# A nanobody against a helix-hairpin-helix protein

The target is a helix-hairpin-helix domain-containing protein from Verrucomicrobiaceae.

Target sequence: MIVTGESALYHRQPAEQAGPGRIDINFGSQQELESLPGIGPVLAKAIMAARPFSSVEDLVRVRGVGSTQVEKLRPLIKAGRGRRSVDLR

Starting nanobody, numbered sequentially along its chain: QVQLQESGGGLVQAGGSLRLSCAASGSLSNIYNMGWYRQAPGKQRELVAAIDKDGQLYYANSVKGRFTISRDNAANTVYLQMNSLKPEDTAVYYCNVKKLIGPRGLDGYWGQGTQVTVSS

Structure prediction before any mutation:
Amino acid sequence: MIVTGESALYHRQPAEQAGPGRIDINFGSQQELESLPGIGPVLAKAIMAARPFSSVEDLVRVRGVGSTQVEKLRPLIKAGRGRRSVDLR
Amino acid sequence: QVQLQESGGGLVQAGGSLRLSCAASGSLSNIYNMGWYRQAPGKQRELVAAIDKDGQLYYANSVKGRFTISRDNAANTVYLQMNSLKPEDTAVYYCNVKKLIGPRGLDGYWGQGTQVTVSS
């Protein structure tokens, strides 16, 4: 069950997005990372310092993030390459 | 230990181009990724572009289409070609290398930074 959420986006992009979005662990803001369960300011900064991640599984390389936590986060996150969603055309 | 030497920064007018270089030396085994971050005054350091161990490229949305990261493995050097520069690109640009340490660890190494200033 997915509940519609709102995430803060960089550069004045409105929060108006089709469907629920996953937080990008490579490019999401510190505030977006802190909205994840179990991710406080210390872990959020550690995640940002370890970027980029080749996959969401590589979050285990951040001290304080274990395999169990990655499994809980998996439906909420992605490891993007910075691509834009412009395929509506 | 890894030592990083950045070069190529400077003052340029908006619309101009710069090419940053980062030469890496020292113990270069087990590189996980290499890339560029930037930090503007009063802002957090942010990832700009990177290349991972498998050659995948990463770009912040704000620079995609304008910046190109590349690597010369023989020279252990990573480059950032910055075209169509805007005043908001003004920042100190830092080279970063991450190495795998043990089964799950990462060590990060940073250059001293090179200033990029884009005037209008």

All structures and changes in binding described here were computed, and none was measured.

## CDR3 and CDR2

The first step changed the binder's Arg104 to Gln. The arginine, in CDR3, only grazed the target's Val60, Arg61 and Ser67. Computed binding went down, and the starting design remained the incumbent. Gln104 still brushed Val60 and Arg61, and such faint contacts do not explain the loss.

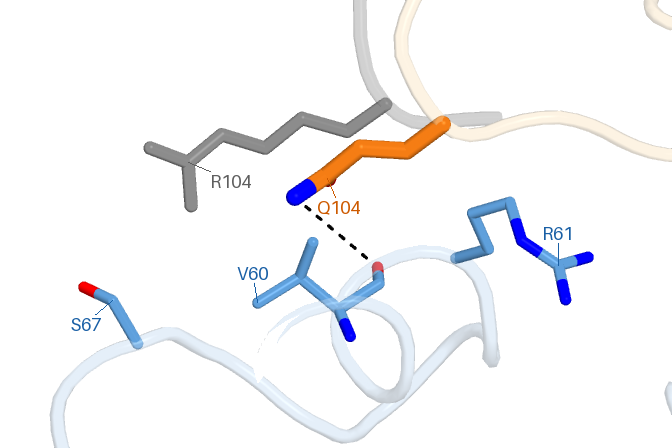
Arg104 to Gln near the target's Val60, Arg61 and Ser67, with the old side chain gray, the new one orange and target residues blue. Throughout, dashed lines are the polar contacts of just the one model drawn; only those that persist from model to model count as bonds in the text.

Next came Tyr58 to Thr in CDR2, where the ring lay against the target's Phe27, Pro52 and Arg81. The variant was predicted to bind much more weakly, and no reliable pose emerged. Threonine is probably too short to span those residues.

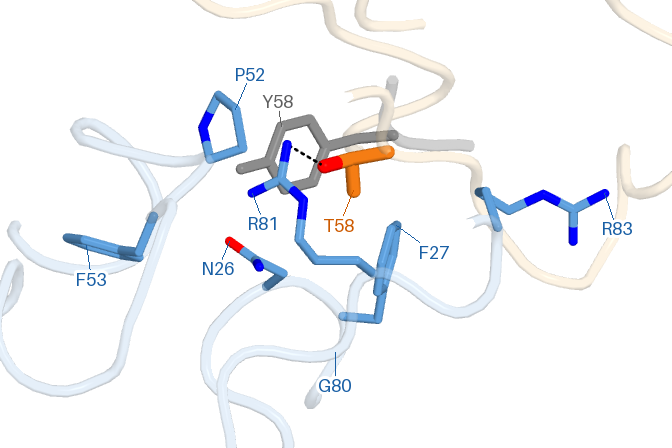
Tyr58 to Thr beside the target's Phe27, Pro52 and Arg81.

Asp52 to Asn and Lys98 to Ile were tried together. The aspartate hydrogen-bonded to the target's Ser54, while the lysine bonded to the backbone of its Ala49 and Arg51. Computed binding fell steeply, leaving the complex uncertain. Isoleucine cannot donate the lysine's hydrogen bonds, and asparagine lacks the aspartate's charge, so either could have been responsible.

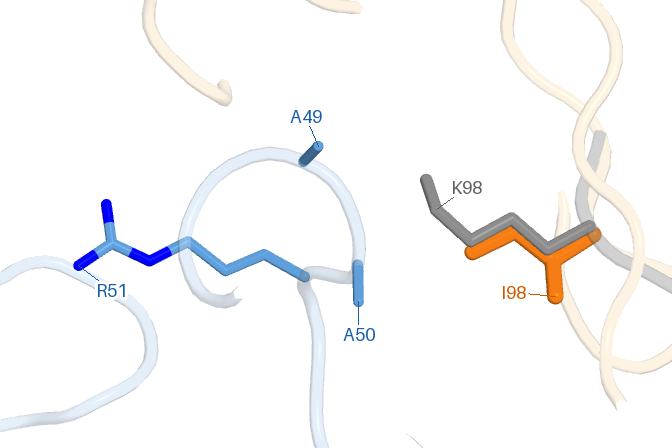
Lys98 to Ile, overlaid on the earlier pose, with the target's Ala49, Ala50 and Arg51.

The binder's Tyr58 was then changed to Ile, again replacing the ring against the target's Phe27, Pro52 and Arg81. Predicted binding weakened, though less than with threonine. Isoleucine reached the same partners, suggesting that nonpolar bulk partly replaces a flat aromatic face.

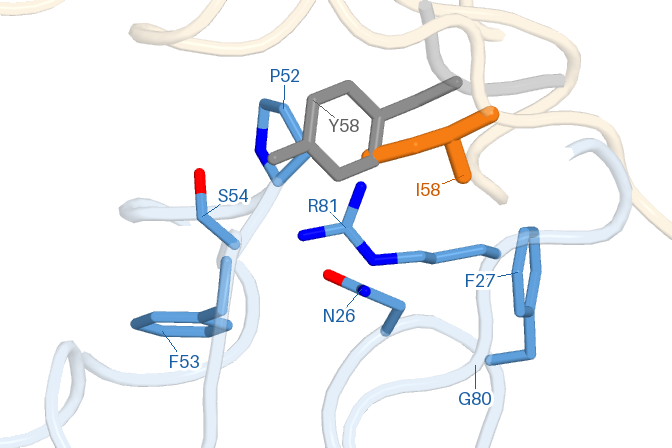
Tyr58 to Ile beside the target's Phe27, Pro52 and Arg81.

## CDR1 and CDR2 around the target's Pro52 and Arg81

In CDR1, Tyr32 to His replaced a side chain that hydrogen-bonded to the target's Asp58. Computed binding went up, and this variant became the incumbent. His32 only skimmed the target's Pro52 and Arg61, and hydrogen bonds from the binder's Asn33 and Tyr59 disappeared, although Tyr59 gained a contact with the target's Gly82. The contacts offer no clear reason for the gain, but the smaller ring may have fitted more easily.

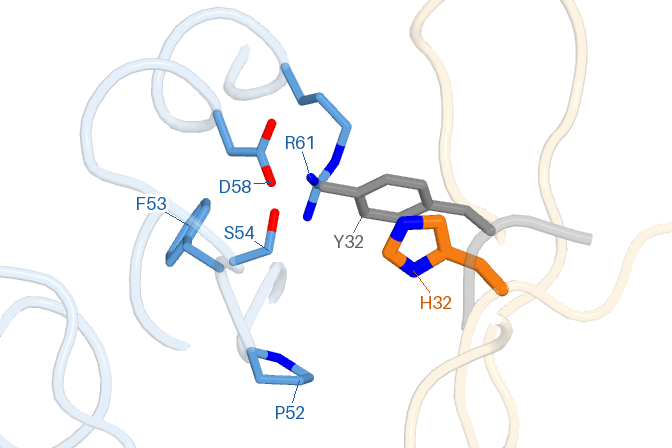
Tyr32 to His near the target's Pro52, Asp58 and Arg61.

With His32 in place, the next step was Gln56 to Ile. The glutamine both hydrogen-bonded to the target's Arg81 and lay along it. This variant was predicted to bind more weakly. Ile56 touched the target's Arg81 and Arg84 but could not keep the hydrogen bond, and a polar amide probably suits these charged neighbors better.

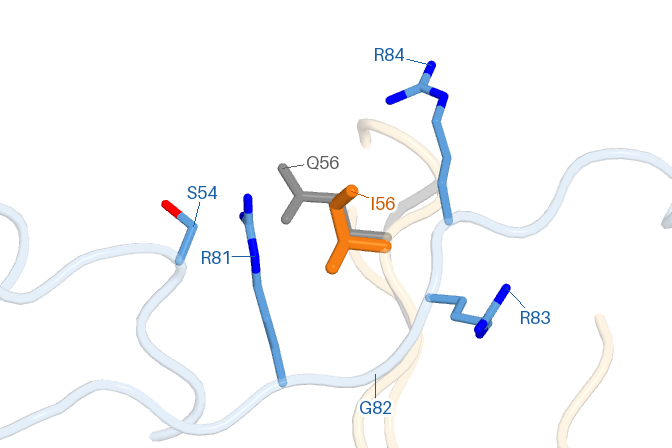
Gln56 to Ile beside the target's Arg81 and Arg84.

Tyr58 to Ser was paired with Tyr59 to Leu. In the incumbent, Tyr58 covered the target's Pro52, Phe53, Ser54 and Arg81, and Tyr59 met its Gly82 and Arg84. Computed binding dropped sharply, with no trustworthy pose. Losing the ring at 58 could have been enough, as threonine had suggested, so little can be said about Leu59.

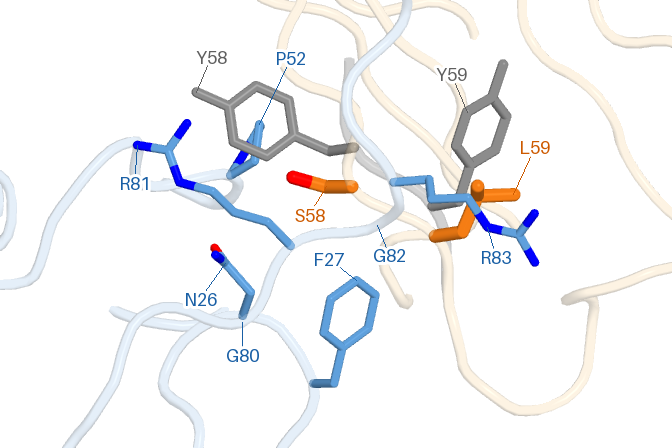
Tyr58 to Ser and Tyr59 to Leu near the target's Pro52, Arg81 and Gly82.

Asn33 to Ile altered a CDR1 residue resting on the target's Pro52. The result was a large fall in computed binding. Ile33 still touched the proline, and the binder's Leu47 even regained contact with it, so the contacts leave the loss unexplained. A branched, nonpolar side chain may be awkward this close to the target's backbone.

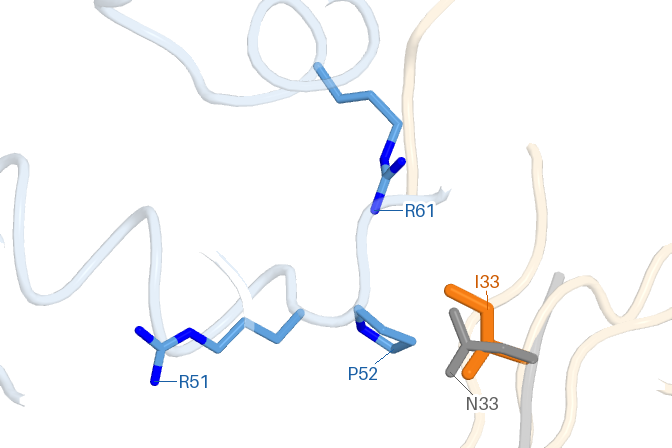
Asn33 to Ile beside the target's Arg51, Pro52 and Arg61.

## CDR3 at the target's Arg61

The binder's Leu106, which leaned on the target's Arg61, was changed to Pro. Computed binding went down. The nanobody shifted, and Pro106 made no lasting contact, although neighboring Gly105 formed a backbone hydrogen bond with that arginine. Proline's short reach and constrained backbone probably disturbed the loop.

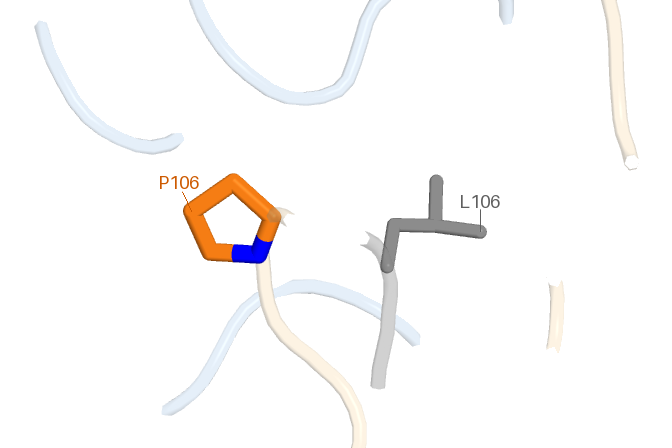
Leu106 to Pro, with the old binder overlaid on the new pose.

## The Pro52 surface and its surroundings

One step combined Asn33 to Ser with Gln56 to Asn. The old side chains lay on the target's Pro52 and Arg81, respectively, with the glutamine also hydrogen-bonding to the arginine. The pair was predicted to bind more tightly and joined His32 in the new incumbent. Both residues kept their partners, though Asn56 lacked the hydrogen bond, and His32 settled onto the proline. Shorter polar side chains may have allowed a closer fit, but neither substitution can be credited alone.

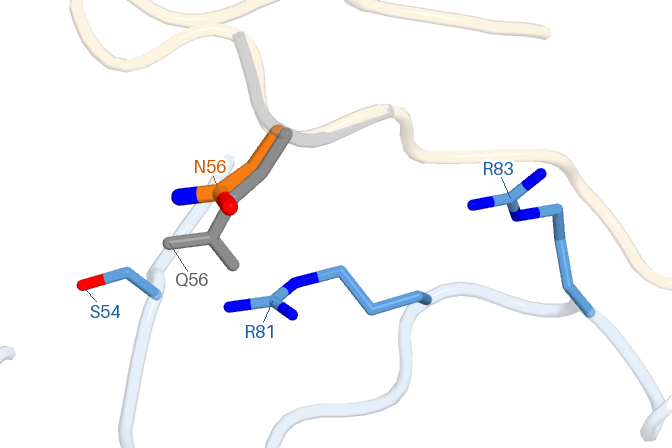
Gln56 to Asn near the target's Ser54, Arg81 and Arg83.

The binder's Ala50 to His came with Tyr58 to Ser. Both old residues touched the target's Pro52, and the tyrosine also reached its Phe27, Phe53, Ser54 and Arg81. Predicted binding was far weaker, and the model could not place the nanobody reliably. Crowding at 50, a gap at 58, or both could account for this.

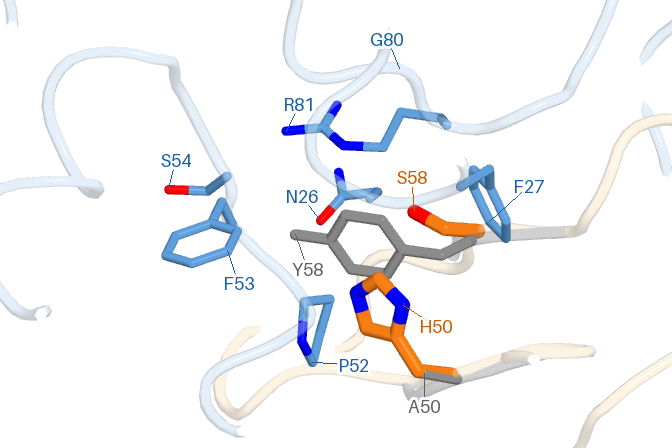
Tyr58 to Ser and Ala50 to His, overlaid on the earlier pose, around the target's Phe27, Pro52 and Arg81.

Asp52 to Tyr replaced a CDR2 residue that by then only brushed the target's Ser54. Computed binding plunged, and no dependable pose was found. A lightly contacting position can still have little room for a ring, and the negative charge may also have mattered near this arginine-rich surface.

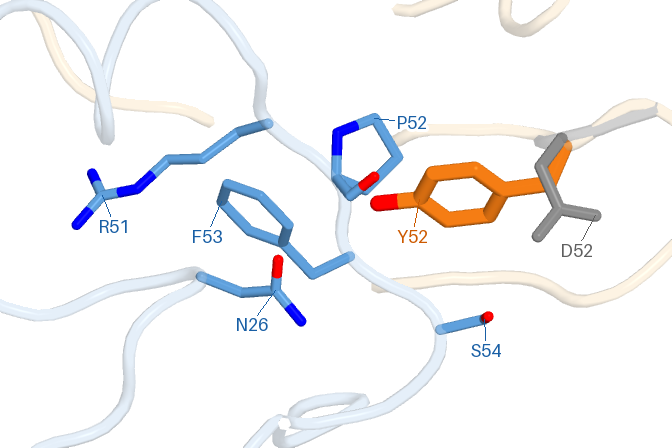
Asp52 to Tyr, overlaid on the earlier pose, near the target's Pro52, Phe53 and Ser54.

His32 to Ser and Lys98 to Arg followed. The histidine sat on the target's Pro52, and the lysine hydrogen-bonded to the backbone of its Arg51. This variant was predicted to bind far more weakly and had no convincing pose. Serine offers less surface than a ring, and arginine keeps the charge but changes the donor geometry. Their effects could not be separated.

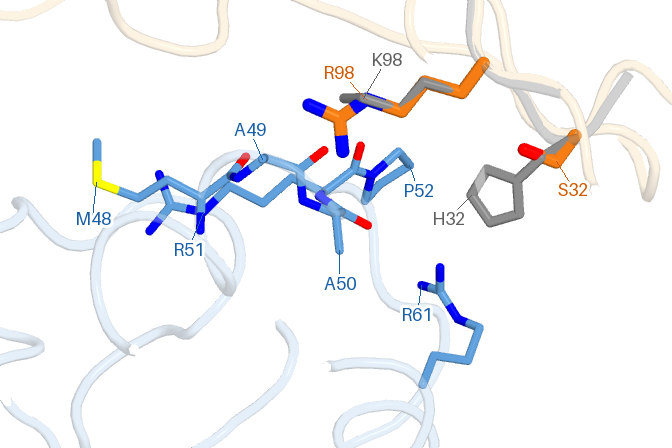
Lys98 to Arg and His32 to Ser, overlaid on the earlier pose, with the target's Arg51 and Pro52.

Ser33 to Arg was tested alongside Tyr58 to Leu, replacing residues that both touched the target's Pro52, the tyrosine as part of its broad footprint. Computed binding went down markedly, and the pose was unresolved. Arginine may have been too large or too positive here, while leucine gave up the aromatic face.

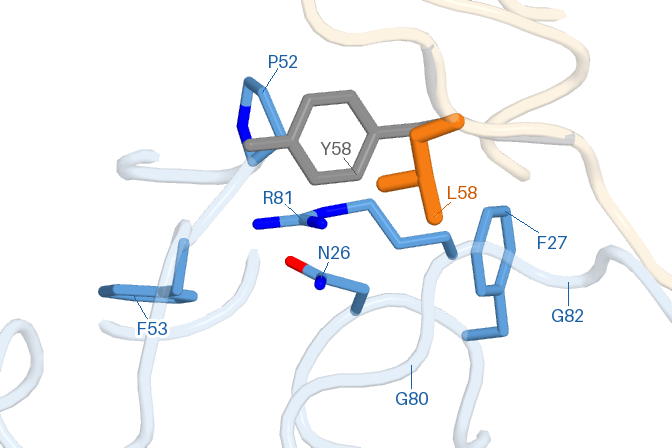
Tyr58 to Leu, overlaid on the earlier pose, beside the target's Phe27, Pro52 and Arg81.

Tyr58 to Phe removed only the hydroxyl from the ring that spanned the target's Phe27, Pro52, Phe53, Ser54 and Arg81. Predicted binding weakened. Phe58 kept all those neighbors and added the target's Asn26. The hydroxyl therefore seemed to contribute, although no hydrogen bond from it was identified.

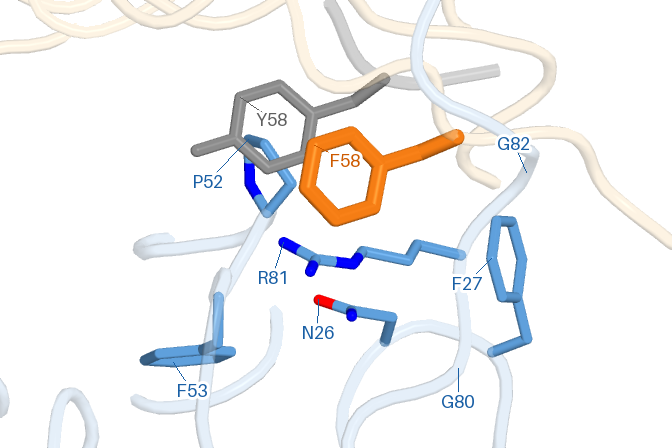
Tyr58 to Phe among the target's Asn26, Phe27, Pro52 and Arg81.

## The flanks of CDR2 and CDR3

Tyr59 to His was combined with Leu106 to Met. The tyrosine's backbone hydrogen-bonded to that of the target's Arg81, and the leucine now rested on the target's Ala50. Computed binding was essentially unchanged, so the incumbent stayed. Met106 kept the leucine's contact, while His59 only grazed the target's Phe27, Arg81 and Gly82. Both positions may tolerate similar side chains, unless opposing effects cancelled.

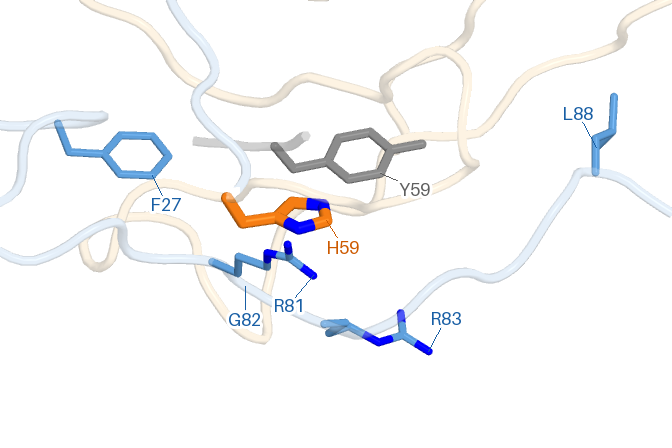
Tyr59 to His near the target's Phe27, Arg81 and Gly82.

Leu57 to Gly accompanied Arg104 to Tyr. The leucine lightly touched the target's Arg81 and Arg83, and the binder's arginine lay near the like-charged Arg63 of the target. Computed binding fell a long way. The pose moved, bringing CDR2 against the target's Val3, Gly5 and Ser7, while Tyr104 skimmed its Val60 and Arg61. Glycine may have loosened CDR2, but replacing Arg104 had also been unfavorable on its own.

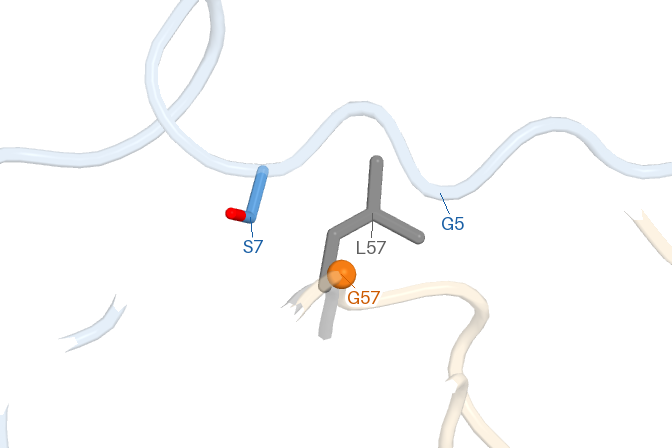
Leu57 to Gly, with the old binder overlaid on the new pose, near the target's Gly5 and Ser7.

## CDR2 against the target's Pro52

The binder's Ala50, whose methyl group met the target's Pro52, was changed to Phe. The variant was predicted to bind much more weakly, with no credible pose. As with histidine here, there was probably no space for a ring.

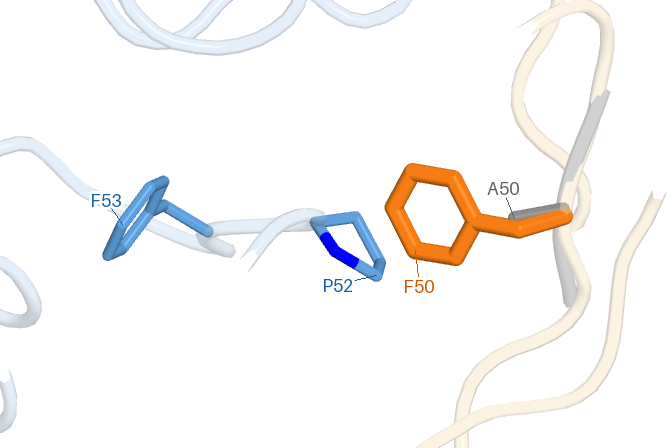
Ala50 to Phe, overlaid on the earlier pose, beside the target's Pro52 and Phe53.

## What this target wants

The best design carried Tyr32 to His, Asn33 to Ser and Gln56 to Asn. It was predicted to bind far more tightly than the starting nanobody, with a moderately confident interface.

Its sequence: QVQLQESGGGLVQAGGSLRLSCAASGSLSNIHSMGWYRQAPGKQRELVAAIDKDGNLYYANSVKGRFTISRDNAANTVYLQMNSLKPEDTAVYYCNVKKLIGPRGLDGYWGQGTQVTVSS

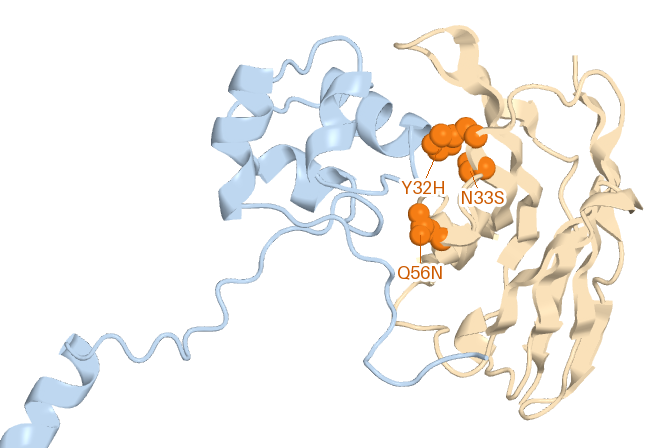
The whole complex, with the target pale blue, the binder pale orange and the substituted side chains as orange spheres.

The predictions favor a close fit around the target's Pro52, made by histidine at binder position 32, small polar serine at 33 and alanine at 50. They favor tyrosine at 58, bridging the target's Phe27, Pro52 and Arg81, over every replacement tried, and a polar amide at 56 beside that arginine.

Lys98, which bonds to the target's Arg51 backbone, appears worth keeping, although it was only changed in pairs. So do Asp52 and Arg104, despite their slight contacts. Position 106 appears to accept leucine or methionine, and 59 tyrosine or histidine. Framework residues Gln44, Leu47, Ala60 and Lys64 also touch the target but were not varied.

The predictions argue against large rings at binder positions 50 and 52, isoleucine at 33 or 56, proline at 106 and, above all, a small side chain at 58.